# A minibinder against a RIO-like kinase

The target was a RIO-like serine/threonine protein kinase from Bacillales: MMKETNSSKEYHFIGEGKQGRVFRISPNCCIKVYSEKRHAERERKAYQAAQGSPIIPKLHEYGSNYIIIDYVQGPTLKQYLKEKGYISKSITEQILSLLKEQERLGFTRIDAAVRHIFITEDMNLKLIDLTNCYQHTSSAPRMLLKSLNNMGFLHSFLEHVKGLDPTLYSKWKKMI

The starting design was a 63-residue minibinder: DEEDEELLKALAKLMGISVEELKEMIKYYNLKQWAKVVLLLAANGIDDETIEKIAKVIRKKQR

This is the structural model for those sequences.
């Protein structure tokens, strides 16, 4: 699993050795290199199935033990929210849209921590790391909610959700 | 710069070619050729930080 770096405006991922190592190879592309072919094949298939989605990086190339995808320009959502000090209704709406898009794509993991979401200069969200997108998850996005709580934004996030989708708010509130 | 040149020399040595040959080749590398370079470096135990530095040098010379 890749870790967020704390570099200024250059966003890249340094793999931590679980399933792949990631390197920026051009202004617009990064490569993910895998130690096991089965991991490369699994993630490649996820990217192939999700191509065309507004939240998924483009898949440019692949081989038996690597994939090449978009290098997403912009900070992680975690970095963005830390700098803003506040989570807006607009960002909340985009997060909800990202979760709905994961469901539309057929992902069984409808969830993402704020460190795994990128926000582009055009204020669009991108989801990175599809390693576990088909693994089982709960009906509430526990990683998202936990990461927002760790930053002190959970209460305001849920208040926005209450206004935007009261049914979803009620469901999630029972599970936290 | 001087560090960039040393990194290219090390890569060229690993590839068994001159640094001048390497500089000409990387002007025309496509993504598959790039993947082969990264895979070669990884297979030879080069750490992630050094691979990223080499990739950065090569990115400067790409179109």
């Amino acid at each position: 699993m890749m870790k967020e770096t704390n570099s200024s405006k250059e966003y890249h991922f340094i793999g931590e050795g679980k399933q792949g190592r990631v390197f920026r190879i051009s202004p617009n592309c990064c490569i993910k290199v895998y130690s096991e072919k089965r991991h490369a094949e699994r993630e490649r298939k996820a990217y192939q199935a999700a191509q065309g989605s507004p939240i998924i990086p483009k898949l440019h190339e692949y081989g038996s033990n690597y994939i090449i995808i978009d290098y997403v320009q912009g900070p992680t959502l975690k970095q963005y929210l830390k700098e803003k000090g506040y989570i807006s209704k607009s960002i909340t709406e985009q997060i909800l849209s990202l979760l709905k898009e994961q469901e539309r794509l057929g992902f069984t993991r409808i969830d993402a921590a704020v460190r795994h979401i990128f926000i582009t200069e055009d204020m669009n969200l991108k989801l990175i790391d599809l390693t576990n997108c088909y693994q089982h998850t709960s009906s509430a996005p526990r990683m998202l909610l936990k990461s927002l709580n760790n930053m002190g934004f959970l209460h305001s996030f849920l208040e926005h959700v209450k206004g935007l989708d009261p049914t979803l708010y009620s469901k999630w509130k029972k599970m936290i | 710069d001087e560090e960039d040149e040393e990194l290219l020399k090390a890569l060229a040595k690993l590839m068994g070619i001159s640094v001048e040959e390497l500089k000409e080749m990387i002007k025309y590398y496509n993504l598959k050729q790039w993947a082969k370079v990264v895979l070669l470096l990884a297979a030879n135990g080069i750490d992630d930080e050094t691979i990223e530095k080499i990739a950065k040098v090569i990115r400067k010379k790409q179109r």

The site was a mostly β-strand surface, with the target's Phe23, Ile25, Ile31, Val33 and Tyr66 forming a hydrophobic patch bordered by Arg21, Arg24 and Glu61. The binder laid its third and fourth helices across it. All structures and binding outcomes here were computed, not measured. Each candidate was made from, and compared with, the best design so far, called the template.

## 1. Leu31Ile and Val38Leu

Leu31Ile with Val38Leu was predicted to impair binding. On helix 3, Leu31 had rested against the target's Cys29, His60, Glu61 and Ile68, and Val38 against its Phe23 and Ile31. Both mutations kept hydrophobic character while changing shape, but the candidate could not be placed reliably, leaving the cause unknown.

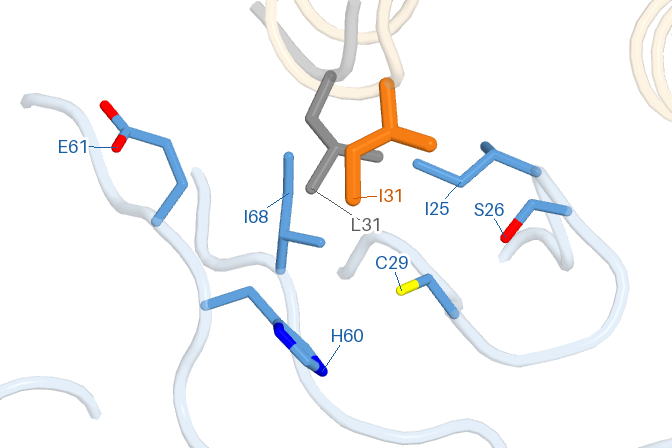
Leu31Ile near the target's Cys29, His60, Glu61 and Ile68, with the old side chain gray, the new one orange and target residues blue. Only one of the repeated predictions is pictured each time, with dashes for its possible hydrogen bonds; the discussion ignores those that don't recur across predictions.

## 2. Leu31Ile and Lys56Arg

With Leu31Ile and Lys56Arg, predicted binding was reduced, again without a trustworthy binding mode. Lys56, on helix 4, had made no consistent target contact. Suspicion therefore fell on the shared Leu31Ile, whose β-branching might fit poorly, although it was never tested alone.

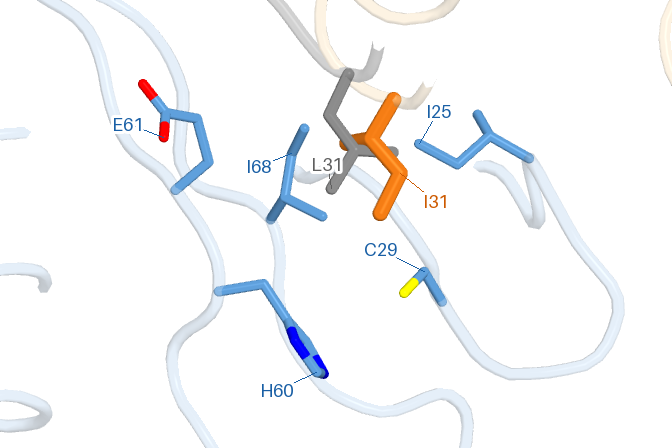
Leu31Ile beside the target's Cys29, His60, Glu61 and Ile68.

## 3. Lys32Ser and Leu39Asn

Predicted affinity fell with Lys32Ser and Leu39Asn. Lys32 had formed a salt bridge with the target's Glu61, while Leu39 had covered its Val33 and Tyr66. Polar asparagine plausibly suited that greasy surface badly, but the new placement was too uncertain to tell.

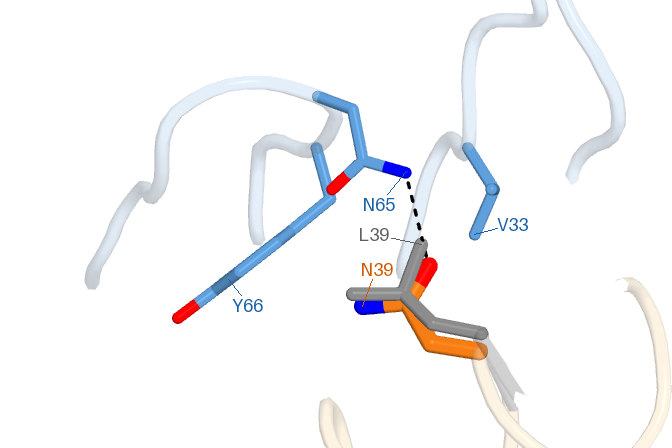
Leu39Asn with the target's Val33, Asn65 and Tyr66.

## 4. Ala42Ile

Ala42Ile was predicted to improve binding greatly. Alanine, on helix 3, had only grazed the target's Arg21, whereas isoleucine lay against both Arg21 and Val33. Filling that space with hydrocarbon apparently outweighed the loss of a hydrogen bond from the binder's Ile46 backbone to Arg21. This candidate became the template.

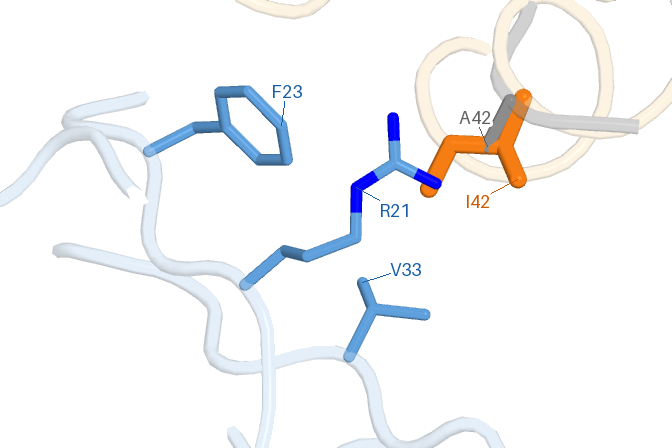
Ala42Ile among the target's Arg21, Phe23 and Val33.

## 5. Arg59Trp

The modelled interface improved with Arg59Trp, which was carried forward. In the template, this helix 4 arginine had made a salt bridge to the target's Glu10 and a hydrogen bond to its Arg24 backbone, but sat near Arg24's positive charge. Tryptophan gave up those bonds, kept contact with Arg24, Ile25 and Ser26, and reached Pro27. A broad, uncharged ring probably suited this stretch better. The binder's Glu52 also traded its hydrogen bond to the Arg24 backbone for contact with Phe23.

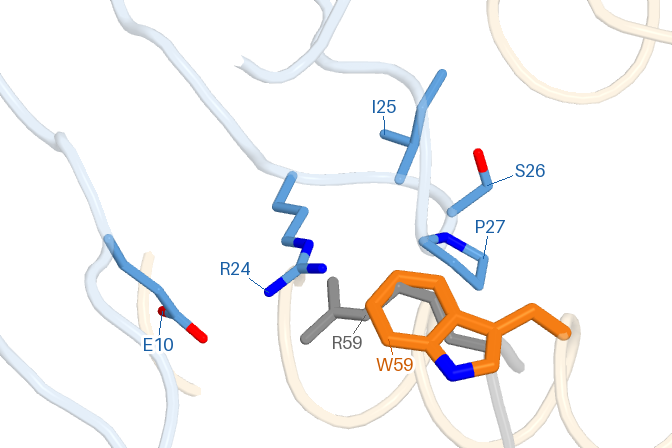
Arg59Trp with the target's Glu10 and Arg24 through Pro27.

## 6. Lys32Tyr and Ala55Val

Combining Lys32Tyr with Ala55Val reduced predicted binding. Tyrosine lost the salt bridge and merely brushed the target's Glu61 and Tyr66. On helix 4, valine engaged the target's Ile25 more fully than alanine had, though valine is less comfortable in helices. The contacts did not establish which mutation was responsible.

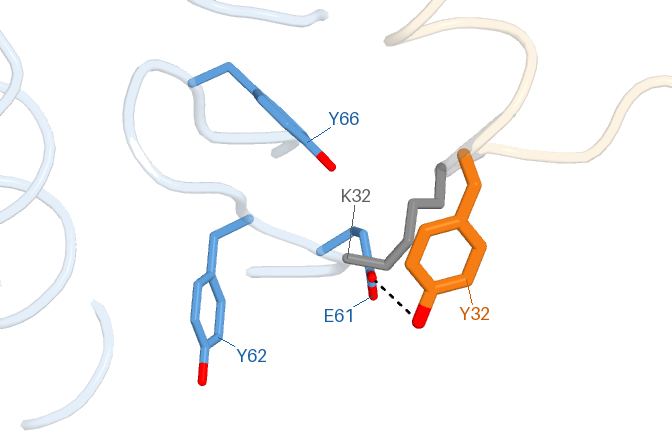
Lys32Tyr near the target's Glu61, Tyr62 and Tyr66.

## 7. Ile46Val and Glu52Gln

Predicted affinity rose with Ile46Val and Glu52Gln, and both entered the template. Loop position 46 stayed at the fringe of the target's Arg21. On helix 4, Glu52 had been close to the target's like-charged Glu10. Neutral glutamine removed that repulsion, kept the Phe23 contact, and both leaned on Arg24 and hydrogen-bonded to its backbone. That made Gln52 the likelier contributor, though the pair was not separated.

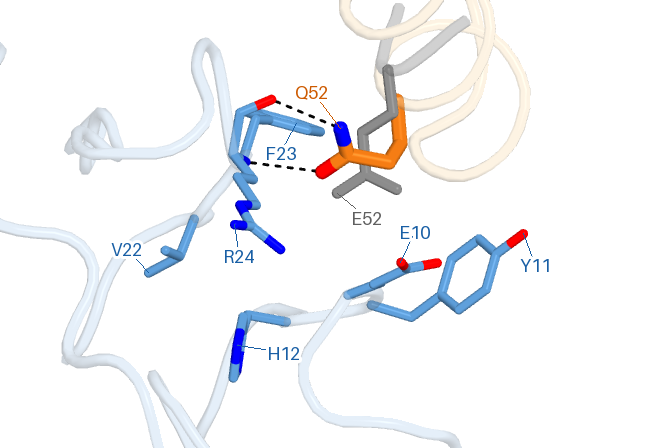
Glu52Gln near the target's Glu10, Phe23 and Arg24.

## 8. Lys32Asn and Trp59Leu

The modelled interface deteriorated sharply with Lys32Asn and Trp59Leu. Asparagine barely reached the target's Glu61, and the salt bridge disappeared. Leucine retained the target's Ser26 and Pro27 but not Arg24 or Ile25. The binder's Gln52 also stopped leaning on Arg24, although its Leu31 gained contact with Cys29. Leucine may have been too small to replace the indole ring.

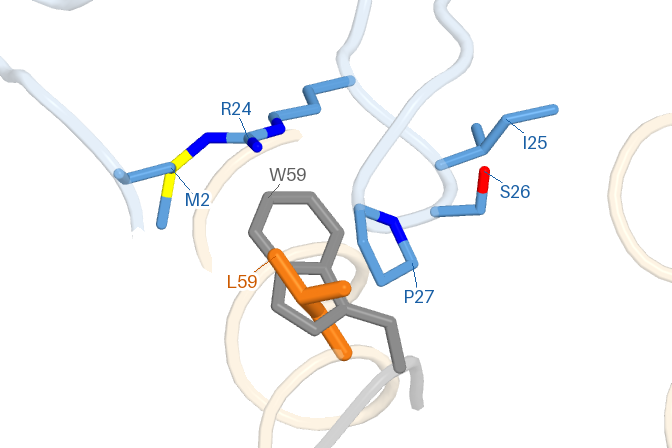
Trp59Leu beside the target's Arg24, Ile25, Ser26 and Pro27.

## 9. Ala35Ile and Leu39Glu

Ala35Ile together with Leu39Glu was predicted to impair binding severely. Isoleucine added the target's Ile31 to alanine's contact with Tyr66, while glutamate abandoned Val33 and Tyr66 for a hydrogen bond to Asn65. The binder's Leu31 lost His60, and its Lys32 lost Glu61. Charge beside the hydrophobic patch, or bulk at position 35, may have displaced helix 3.

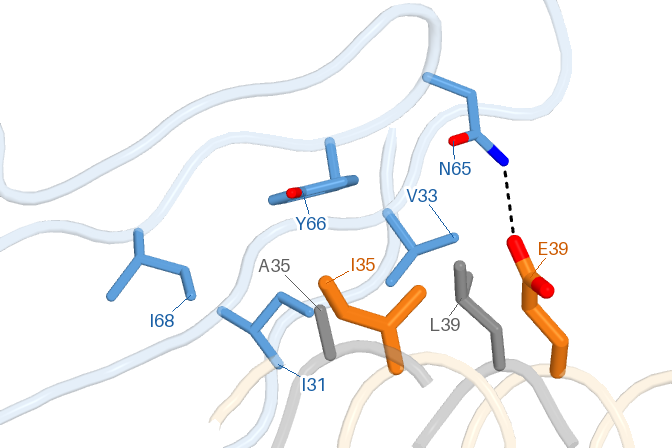
Ala35Ile and Leu39Glu with the target's Ile31, Val33, Asn65 and Tyr66.

## 10. Trp34Met

Trp34Met improved predicted binding and gave the next template. Both side chains rested on the target's Ile25 from helix 3, so the local contacts explained little. Elsewhere, the binder's Leu31 gained contact with Cys29 and its Ala55 with Ile25, suggesting that slimmer, flexible methionine let both helices settle closer.

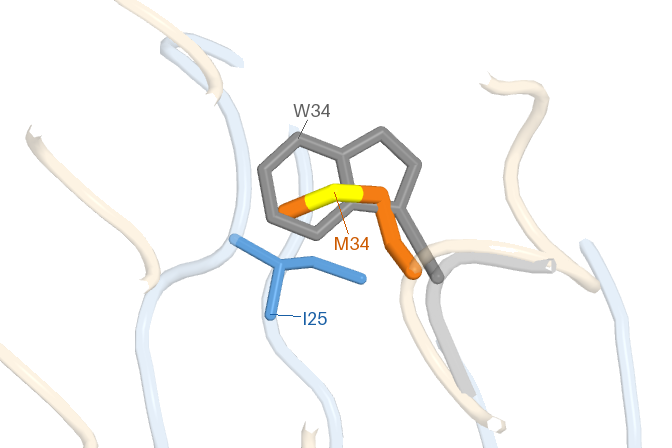
Trp34Met next to the target's Ile25.

## 11. Gln52Glu and Trp59Arg

Predicted affinity fell with the reversions Gln52Glu and Trp59Arg. Both residues hydrogen-bonded to the target's Arg24 backbone, but Glu52 no longer lay against Phe23 or Arg24, and Arg59 lost Pro27 and brought like charge back beside Arg24. The binder's Ala55 also slipped off Ile25. Hydrogen bonds seemingly could not compensate for poorer packing and charge repulsion.

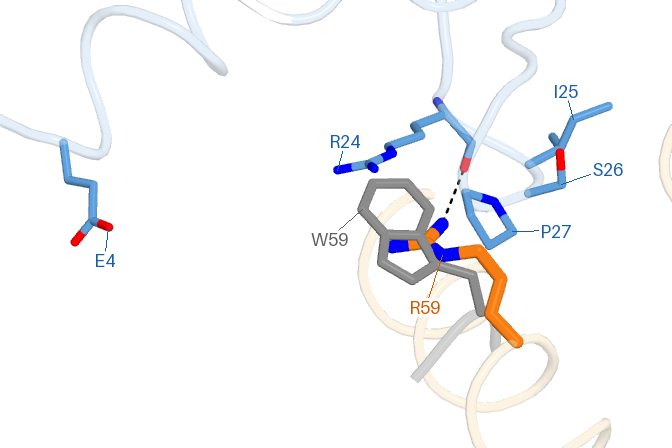
Trp59Arg with the target's Glu4 and Arg24 through Pro27.

## 12. Ala55Leu

Ala55Leu left predicted binding essentially unchanged. Leucine kept alanine's contact with the target's Ile25 and extended to Phe23. The position evidently had room for a larger side chain, but the extra contact brought no clear benefit, and the template kept alanine.

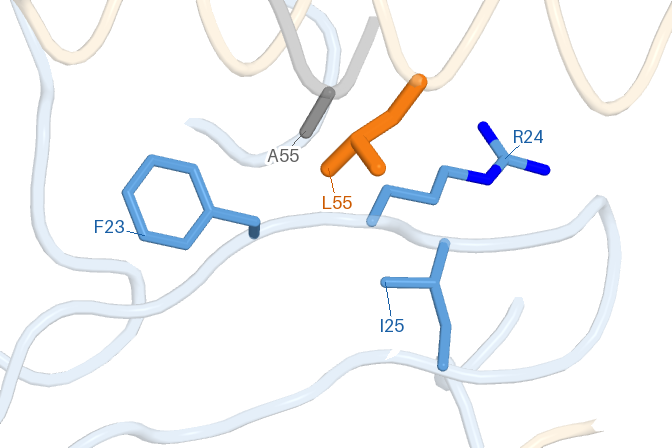
Ala55Leu beside the target's Phe23, Arg24 and Ile25.

## 13. Lys56Glu

With Lys56Glu, predicted affinity held about level, and the mutation was not adopted. Lys56 had by then acquired a salt bridge to the target's Glu4, whereas glutamate found no lasting partner. That ion pair to a loop probably contributed little, as is common when water competes for both charges.

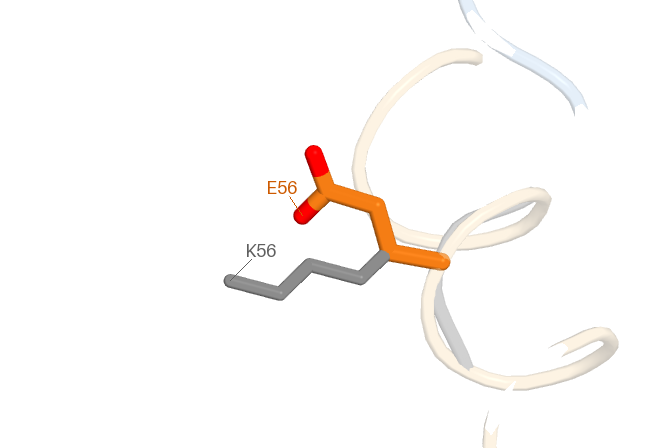
Lys56Glu, with the old binder laid onto the new pose and no target residue close enough to draw.

## 14. Met34Gln and Leu39Phe

Met34Gln and Leu39Phe together reduced predicted binding. Polar glutamine kept only marginal contact with the target's Ile25. Phenylalanine retained Val33 and Tyr66 and added Asn65, but the binder's Leu31 lost Cys29 and His60, and its Val38 lost Ile31. Either a weaker hold on Ile25 or an oversized ring could have unseated helix 3.

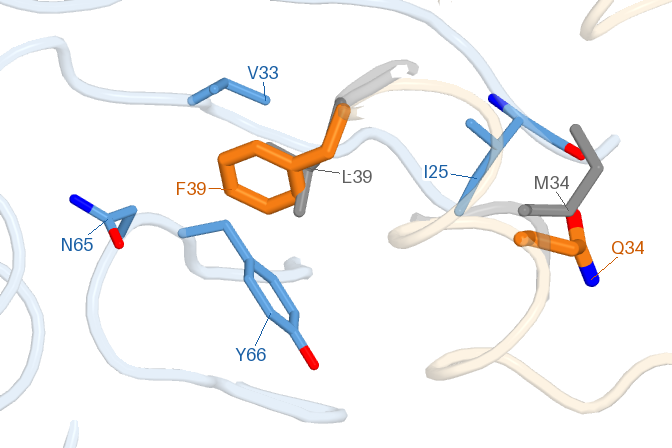
Met34Gln and Leu39Phe with the target's Ile25, Val33, Asn65 and Tyr66.

## 15. Asp48Met and Gln52Phe

Predicted affinity fell steeply with Asp48Met and Gln52Phe, both on helix 4. Methionine spread over the target's Ile14, Gly15, Glu16, Arg21 and Phe23, but could not replace aspartate's salt bridge to Arg21. Phenylalanine touched Ile14 and Arg24, losing Phe23 and the backbone hydrogen bond. Although the binder's Ile42 gained Phe23, broader contact apparently did not repay the lost polar interactions.

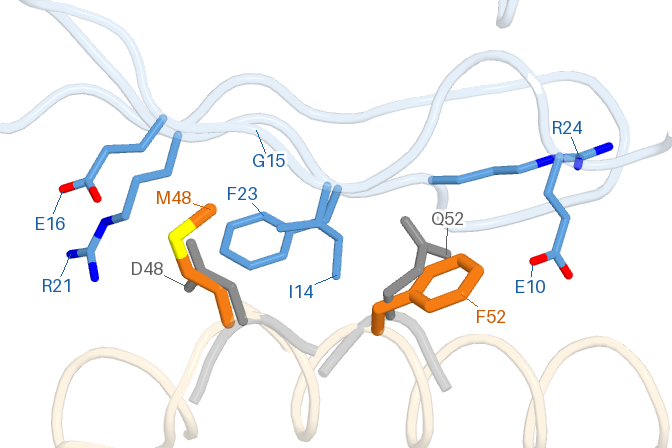
Asp48Met and Gln52Phe with the target's Ile14 through Glu16, Arg21, Phe23 and Arg24.

## 16. Lys32Glu

Lys32Glu made little difference to predicted binding, and the template stood. Glutamate only skimmed the target's Glu61, the salt bridge vanished, and the binder's Leu31 lost His60. Since even charge reversal was tolerated, losing this bridge was unlikely to explain the earlier declines involving position 32.

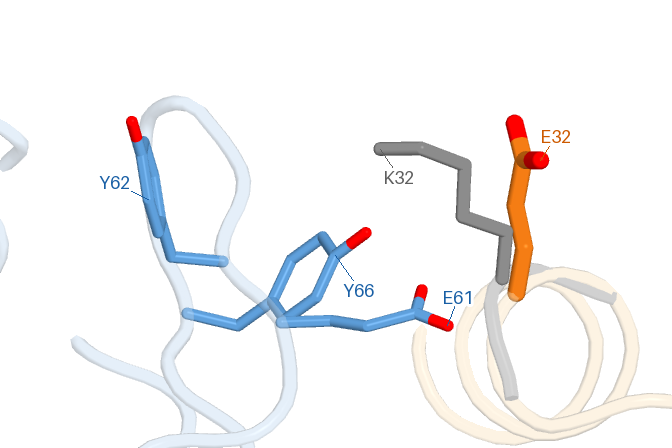
Lys32Glu near the target's Glu61, Tyr62 and Tyr66.

## What the target wants from a binder

The best design was candidate 10, carrying Trp34Met, Ala42Ile, Ile46Val, Glu52Gln and Arg59Trp: DEEDEELLKALAKLMGISVEELKEMIKYYNLKQMAKVVLLLIANGVDDETIQKIAKVIWKKQR

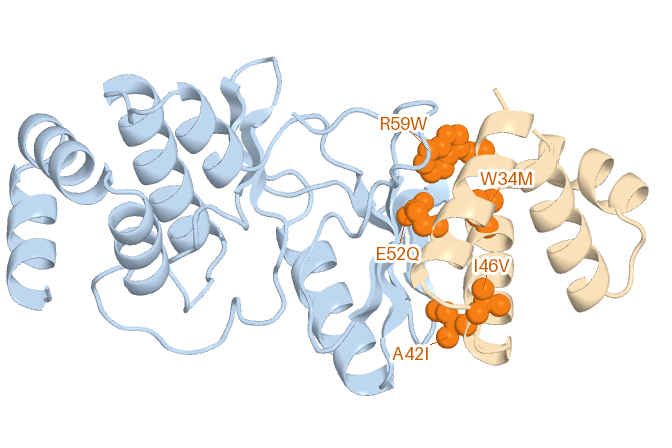
The final complex, with the target pale blue, the binder pale orange and side chains that differ from the start as orange spheres.

Its interface was modelled with confidence, and its predicted binding was far better than the starting design's.

The predictions favored a closely fitted hydrophobic face. Single mutations supported isoleucine at binder position 42 against the target's Arg21 and Val33, methionine at 34 on Ile25, and tryptophan at 59 along Arg24 through Pro27. Paired mutations argued, less directly, for keeping the binder's Leu31, Ala35, Val38 and Leu39 over the surface formed by Phe23, Cys29, Ile31, Val33 and Tyr66. The binder's Ile51, which covered Phe23, went untested.

Among polar residues, the predictions favored keeping the binder's Asp48 opposite Arg21 and neutral Gln52 at the Arg24 backbone, again on paired evidence. The salt bridges from its Lys32 and Lys56 each appeared dispensable, and leucine at 55 added nothing clear. The likeliest things to avoid were positive charge at 59 beside the target's Arg24, polar or bulky residues at 39, and hydrophobic replacement of both 48 and 52.